The target was a CheW-like domain-containing protein from Spirochaetota, and the sequence used may represent a single domain of it. Its binding site combined hydrophobic strand surfaces with flanking loops that offered polar side chains and exposed backbone.

Target sequence: MAEAISGRYLTFVLADELFAVPVGRVEVVLEMQRVTRVPNALPFIRGVTNHRGSVIPVVDPLLRLEGVPVDLEADPAIIVLQLDFSGEALSIGMLADGVREVMDLEQSMIEAPPRLGGRMDSRFIQGIGKTPGGFVVILDLDAAFAATSDGVAS

Starting design, a helical minibinder of 92 residues: QELSKDELREIFLLLFAQEDFYERVEDAVDEGESEAAIRRKFREYLEENREEFIEAFAEDDRALRLFRLLLQNPDEFADFLQRYIRRRKRRQ

This is the structural model for those sequences.
Amino acid sequence: MAEAISGRYLTFVLADELFAVPVGRVEVVLEMQRVTRVPNALPFIRGVTNHRGSVIPVVDPLLRLEGVPVDLEADPAIIVLQLDFSGEALSIGMLADGVREVMDLEQSMIEAPPRLGGRMDSRFIQGIGKTPGGFVVILDLDAAFAATSDGVAS
Amino acid sequence: QELSKDELREIFLLLFAQEDFYERVEDAVDEGESEAAIRRKFREYLEENREEFIEAFAEDDRALRLFRLLLQNPDEFADFLQRYIRRRKRRQ
């Protein structure tokens, strides 16, 4: 279980809520492009896409966290991320409704995930950043997307 | 013909999403099945689903090419996936 730490974060929006991932995990942000469906994929996997000549999976964090898919017709962004697959750094694309700015979070601004009454699956939340503009949800990218064995147990 | 490390990684990412491939191999590893038995199960699953995958990837030349490489080299990928699963479990 990894704890959220101070540092620089890329912020983005899912369903009008602000989320963050460490900027060091971000390779590039892409405009929406074709996503090829993979038969019998895990629910949070929308398919694969081609990035710089390589096939990468496209994951849906909103579907993973809340069971509601990102609307592909609304032209979401694809944030290309480096994940740790058991010591192997591999790229994936993560959908976001929109990308926002890079934000510095001090350790004093970061708290453990509160219990939100079942609004989001807290297993995939690494922490909450308290900022003057409100709260930002820090995703645990490896917990959410590098677990390859099965779906989520409640 | 052997798969390159880059080809193995791309095939892994292509199939990373596919619950049945990963879960079947993981279950067999957890049960202590031999490498040969795991390879056989993996080949059977590929044959059961081959047409569905080819149809799904028909309009994506790279995905189709990678899937065909997998079909030509199923044991190599099954071995790669077993090693990945065992490594992941040691890190947990």

All structures and binding effects described here were computed rather than measured. In the starting model, the binder's first helix and the following loop lay across target Val48, Val55, Pro57 and Leu90. Its third helix met the target loop bearing Val38 and Pro39, its fourth reached target Val55, and its fifth lay against target Phe85 and Ser86. Each variant was made from the current lead, the best design up to that point.

## Variant 1: positions 13 and 22

Under Leu13→Asn + Tyr22→Phe, predicted affinity held roughly steady, and the starting design was retained. In the first helix, binder Leu13 had rested on target Pro57 and Leu90. Asparagine kept the proline contact and exchanged the other for a hydrogen bond to the backbone of target Val55, which may have offset the lost hydrophobic packing. In the second helix, binder residue 22 shifted from target Ser149 to Thr148.

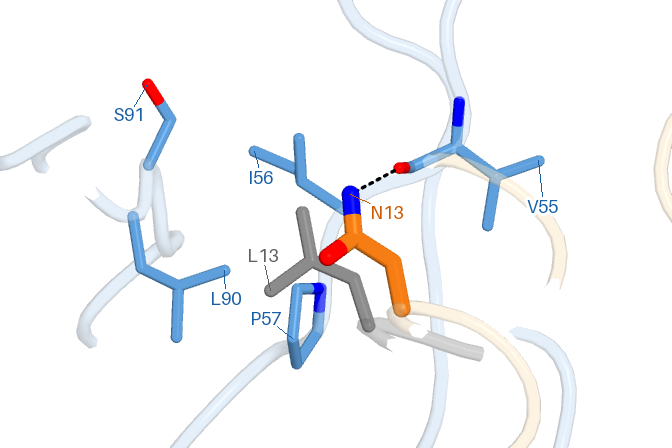
Leu13→Asn near target Val55, Pro57 and Leu90, with the old side chain gray, the new one orange and target residues blue. Each close-up shows one of several predicted models, with close polar atoms joined by dashes; some don't hold up in repeat predictions, and the text doesn't count them.

## Variant 2: positions 13 and 52

Introducing Leu13→Ile + Glu52→Phe weakened modelled binding, and neither replacement was kept. Binder Ile13 added target Val55 and Ile56 to the leucine's contacts, while Phe52, in the third helix, stayed against target Pro39. However, binder Phe12 lost target Leu90, and binder Phe16 lost target Ile45 and Pro57 while gaining Ala147. The β-branched isoleucine may have displaced its aromatic neighbours, although it was not tested alone.

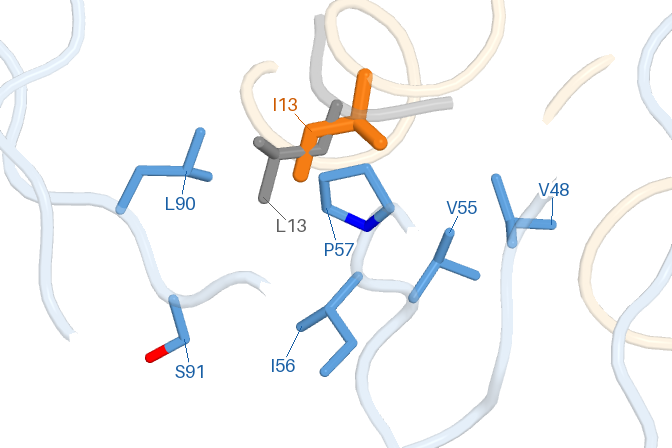
Leu13→Ile among target Val55, Ile56, Pro57 and Leu90.

## Variant 3: positions 6 and 22

The complex with the Asp6→Arg + Tyr22→Phe variant was predicted to be tighter, and this design became the current lead. Binder Asp6, in the first helix, had made no lasting contact, whereas the longer arginine hydrogen-bonded to target Ser54. Binder residue 22 lost its contact with target Ser149, and binder Gln18 and Tyr45 both engaged target Asn40. The arginine's reach offered a plausible explanation, but neither replacement was isolated.

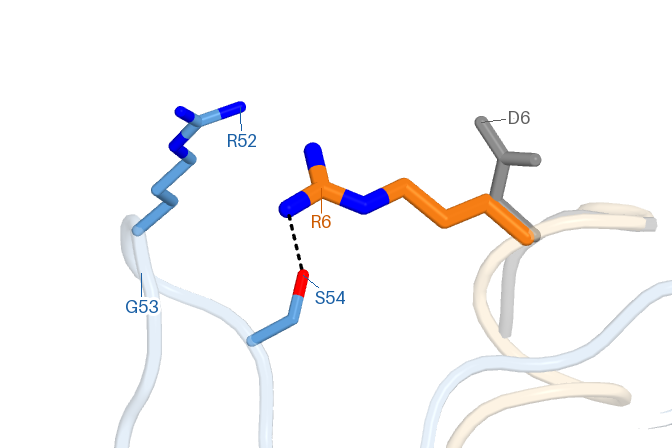
Asp6→Arg beside target Arg52, Gly53 and Ser54.

## Variant 4: positions 10 and 59

Carrying Glu10→His + Glu59→Tyr, the binder was expected to bind far less readily and was set aside. In the current lead, first-helix Glu10 hydrogen-bonded to target Ser54, and loop residue Glu59 made a backbone hydrogen bond to target Arg34. The variant could not be placed reliably on the target, so the effect of exchanging these flexible acids for rings could not be traced.

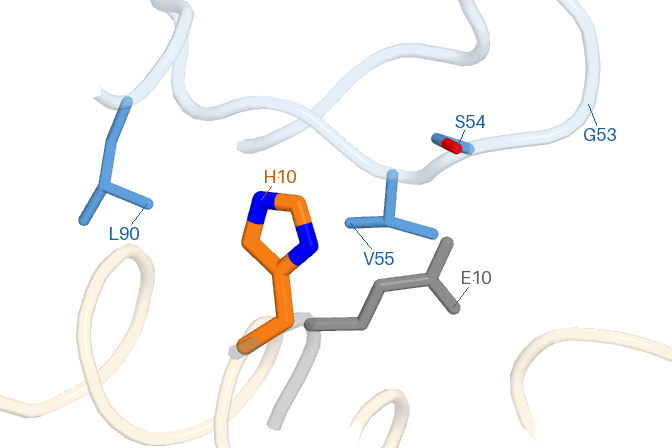
Glu10→His near target Ser54 and Val55, with the variant laid onto the earlier design's pose.

## Variant 5: positions 19 and 57

Under Glu19→Tyr + Phe57→Thr, computed affinity fell sharply, and the current lead stood. Binder Glu19, in the second helix, had lain against target Leu42, while Phe57, in the third, covered target Thr36 and Val38. A small, polar threonine would probably cover that surface poorly, but no dependable model of the complex emerged to support this reading.

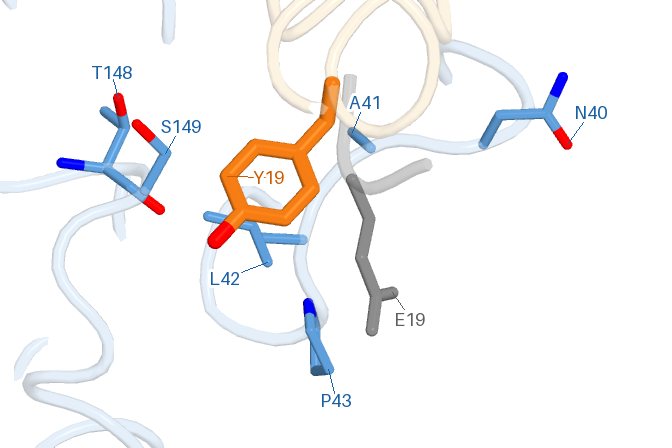
Glu19→Tyr near target Leu42, Thr148 and Ser149, superimposed on the earlier design's pose.

## Variant 6: positions 66 and 91

The pair Leu66→Phe + Arg91→Ala greatly weakened predicted binding and was discarded. In the binder's fourth helix, Leu66 had sat against target Val55, which the bulkier phenylalanine only grazed. In the fifth, alanine removed the arginine's packing and backbone hydrogen bond with target Ser86. Although contacts formed elsewhere, binder Arg6 and Tyr45 also lost their hydrogen bonds, suggesting a disturbance beyond the replaced sites.

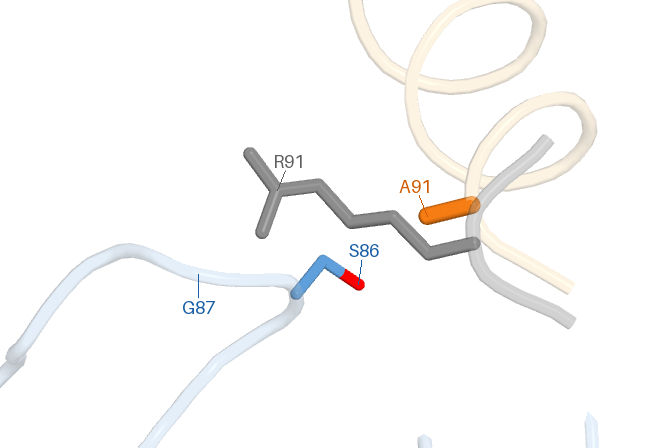
Arg91→Ala beside target Ser86 and Gly87.

## Variant 7: positions 10 and 57

The complex with the Glu10→His + Phe57→Trp variant was modelled as much weaker, leaving the current lead in place. The replacements altered the binder residues facing target Ser54 and target Thr36 and Val38, respectively, and the resulting binding geometry was uncertain. Tryptophan preserved aromatic character but may have been too large. Histidine had also appeared in variant 4, so either change could have been responsible.

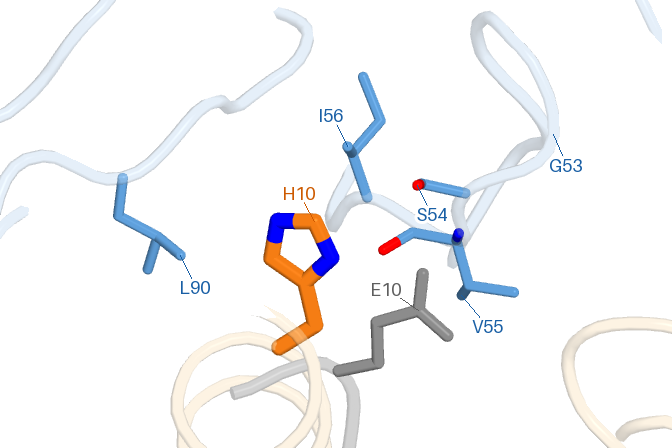
Glu10→His near target Gly53, Ser54, Val55 and Ile56.

## Variant 8: positions 26 and 57

With Glu26→Arg + Phe57→Ile, the binder was predicted to engage the target far less readily and was not retained. No trustworthy arrangement of the complex was obtained. Binder Glu26, in the second helix, had lacked a persistent target contact, which pointed tentatively to the loss of the ring over target Thr36 and Val38. An indirect effect of the charge reversal remained possible.

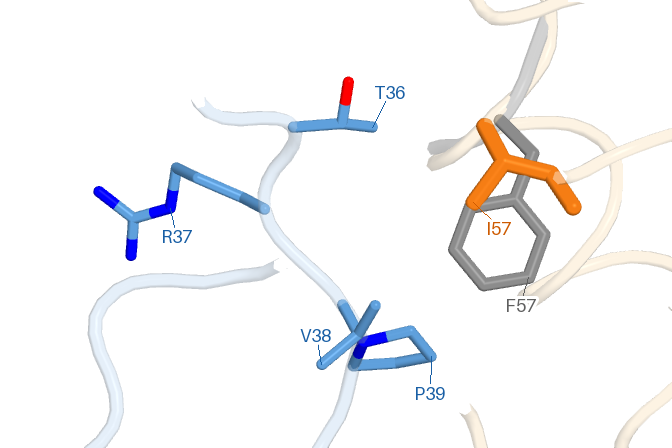
Phe57→Ile beside target Thr36, Arg37, Val38 and Pro39.

## Variant 9: positions 52 and 87

Under Glu52→Arg + Arg87→Glu, predicted affinity dropped steeply, and both charge reversals were abandoned. Binder Glu52 had leaned on target Pro39, while Arg87, in the fifth helix, only brushed target Ser86. These modest contacts did not explain so large a loss, and the variant's position on the target was unresolved.

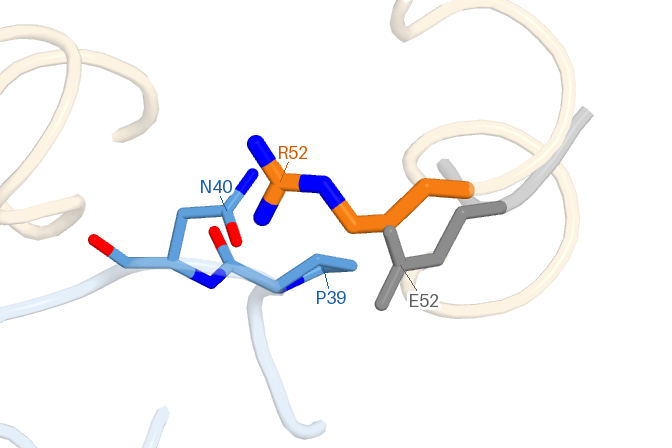
Glu52→Arg near target Pro39 and Asn40, overlaid on the earlier design's pose.

## Variant 10: positions 17 and 53

Introducing Ala17→Gly + Phe53→Met strengthened computed binding, and both replacements entered the current lead. In the binder loop after the first helix, glycine gave up the alanine's packing against target Leu42 and Thr148 but kept the hydrogen bond between its backbone and that of Leu42. In the third helix, methionine reached target Val38 as well as Pro39, which the phenylalanine had already contacted. Greater flexibility at either site may have improved the fit, even though the binder lost some contacts with target Asn40 and Thr36.

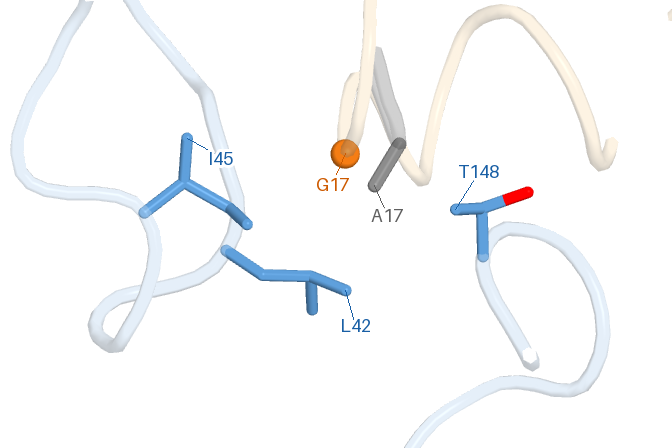
Ala17→Gly among target Leu42, Ile45 and Thr148.

## Variant 11: positions 14 and 91

The complex with the Leu14→Ala + Arg91→His variant was predicted to be far less tight, and the design was dropped. Binder Leu14, in the first helix, had rested on target Val48, whereas alanine only skimmed the nearby valines. Histidine lost the arginine's salt bridge to target Asp84 and its contact with Ser86. Target Glu88 also switched its salt bridge from binder Arg9 to Arg87. Reduced hydrophobic burial and lost charge pairing may both have contributed.

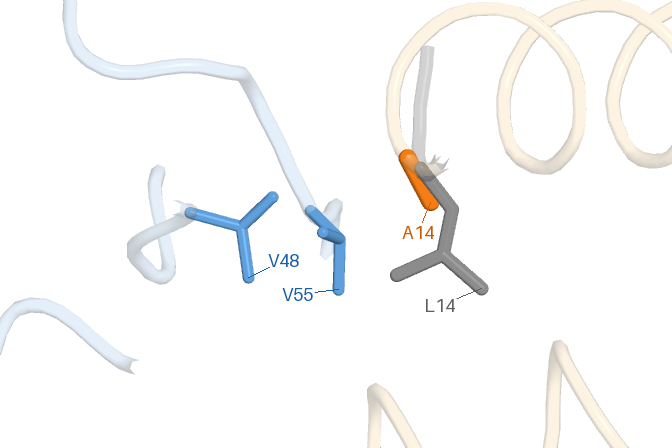
Leu14→Ala facing target Val48 and Val55.

## Variant 12: positions 60 and 63

Bearing Asp60→Ser + Ala63→Gln, the binder was expected to bind much less readily and was not taken further. Its loop residue Asp60 had hydrogen-bonded to target Thr36, and Ala63, in the fourth helix, lay just within reach of target Val48 and Val55. Serine may have lost that bond, or glutamine may have crowded the valines, but the modelled complex was too uncertain to decide.

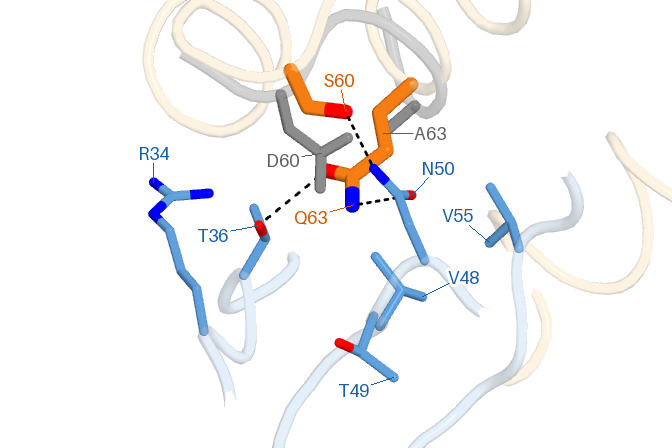
Asp60→Ser + Ala63→Gln near target Arg34, Thr36, Val48 and Val55.

## Variant 13: positions 9 and 10

Under Arg9→Gln + Glu10→Gln, predicted affinity rose, and this first-helix pair was carried forward. Binder Gln9 replaced the salt bridge to target Glu88 with a hydrogen bond and stayed against target Leu90. Binder Gln10 still touched target Ser54 but moved its hydrogen bond to the backbone of target Val55, against which it also packed. Unlike a carboxylate, an amide can donate a hydrogen bond to a backbone carbonyl, which may have suited this strand, although the two contributions were not separated.

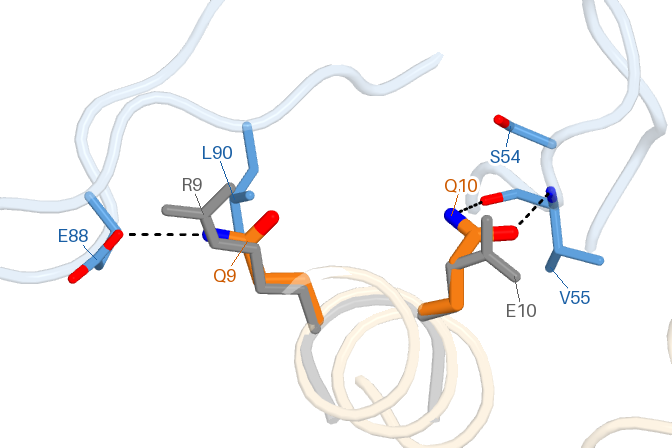
Arg9→Gln + Glu10→Gln beside target Ser54, Val55, Glu88 and Leu90.

## Variant 14: positions 56 and 88

The combination Ala56→Tyr + Arg88→Glu severely weakened modelled binding and was not adopted. Binder Ala56, in the third helix, had sat against target Pro39, while Arg88, in the fifth, lightly touched target Ser86, Thr148 and Ser149. Tyrosine may have been too bulky, and glutamate may have been repelled by nearby target acids. Without a credible bound structure, both ideas remained conjecture.

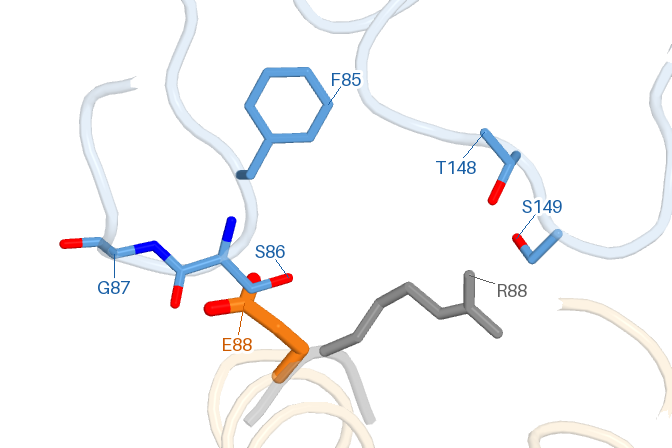
Arg88→Glu near target Ser86, Thr148 and Ser149, laid onto the earlier design's pose.

## Variant 15: positions 16 and 91

The complex with the Phe16→Arg + Arg91→Ala variant was computed to be less tight, so the current lead was kept. Binder loop residue Phe16 had nestled among target Ile45, Pro57, Phe85 and Thr148. Arginine retained only Ile45 and Phe85 of these, adding a hydrogen bond to the backbone of target Phe145. Binder Ala91 again lost target Ser86. A charged group probably suited the largely hydrophobic pocket less well, but the truncation could also have mattered.

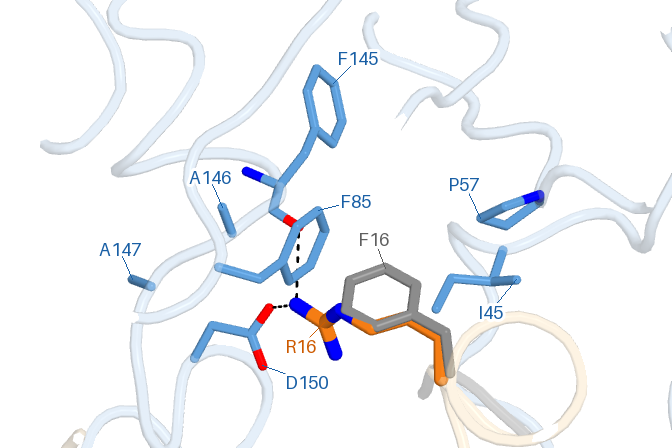
Phe16→Arg among target Ile45, Pro57, Phe85 and Phe145.

## Variant 16: positions 23 and 49

With Glu23→Arg + Asn49→Lys, the binder was predicted to bind about as before, and the current lead was unchanged. Binder position 23, in the second helix, had no lasting target contact with either side chain. In the third helix, lysine lost the asparagine's hydrogen bond to target Asn40, while binder Gln18 gained contact with target Val38. The bond therefore appeared dispensable or readily offset.

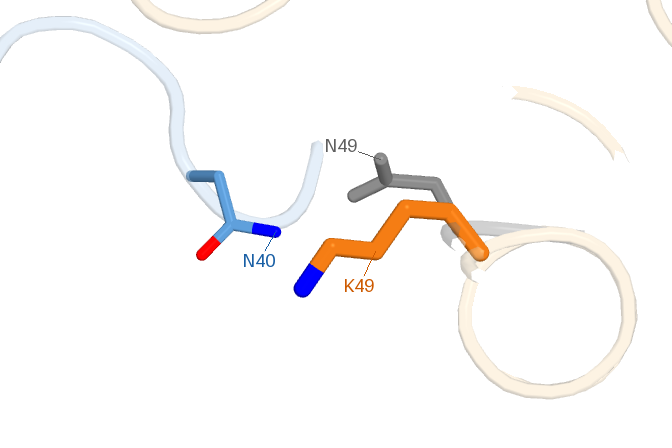
Asn49→Lys beside target Asn40.

## The final design and the target's preferences

The best design was variant 13, which carried Asp6→Arg + Arg9→Gln + Glu10→Gln + Ala17→Gly + Tyr22→Phe + Phe53→Met. It was predicted to bind far better than the starting design, through a confidently modelled interface.

Final sequence: QELSKRELQQIFLLLFGQEDFFERVEDAVDEGESEAAIRRKFREYLEENREEMIEAFAEDDRALRLFRLLLQNPDEFADFLQRYIRRRKRRQ

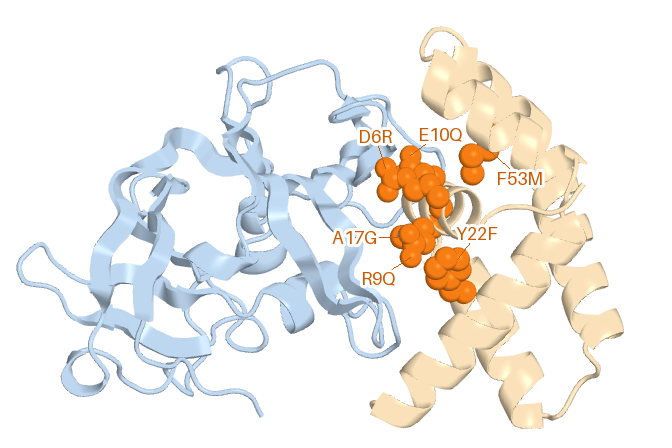
The whole final complex, with the target pale blue, the binder pale orange and the side chains that differ from the start as orange spheres.

The predictions favored a hydrophobic centre, with binder Phe12, Leu13, Leu14, Phe16 and Leu66 covering target Ile45, Val48, Val55, Pro57, Phe85 and Leu90, although a backbone-bonding asparagine was tolerated at position 13. Along the target loop from Thr36 to Leu42, they favored a binder with glycine at 17, flexible methionine at 53, small alanine at 56, phenylalanine at 57 and hydrogen-bonding aspartate at 60. Around these, they favored long polar side chains: binder Arg6, Gln9 and Gln10 bonding to target Ser54, Glu88 and the Val55 backbone, and binder Arg91 against target Ser86.

The changes to avoid, according to the predictions, included shortening binder Leu14 or Arg91, replacing Phe57 or Asp60, enlarging Ala56, Ala63 or Leu66, and reversing the charges at 52, 87 or 88. Histidine at 10, isoleucine at 13, arginine at 16 and phenylalanine at 52 also accompanied weaker predicted binding. Because every replacement was made in a pair, these preferences were best supported where they recurred, at binder positions 10, 57 and 91.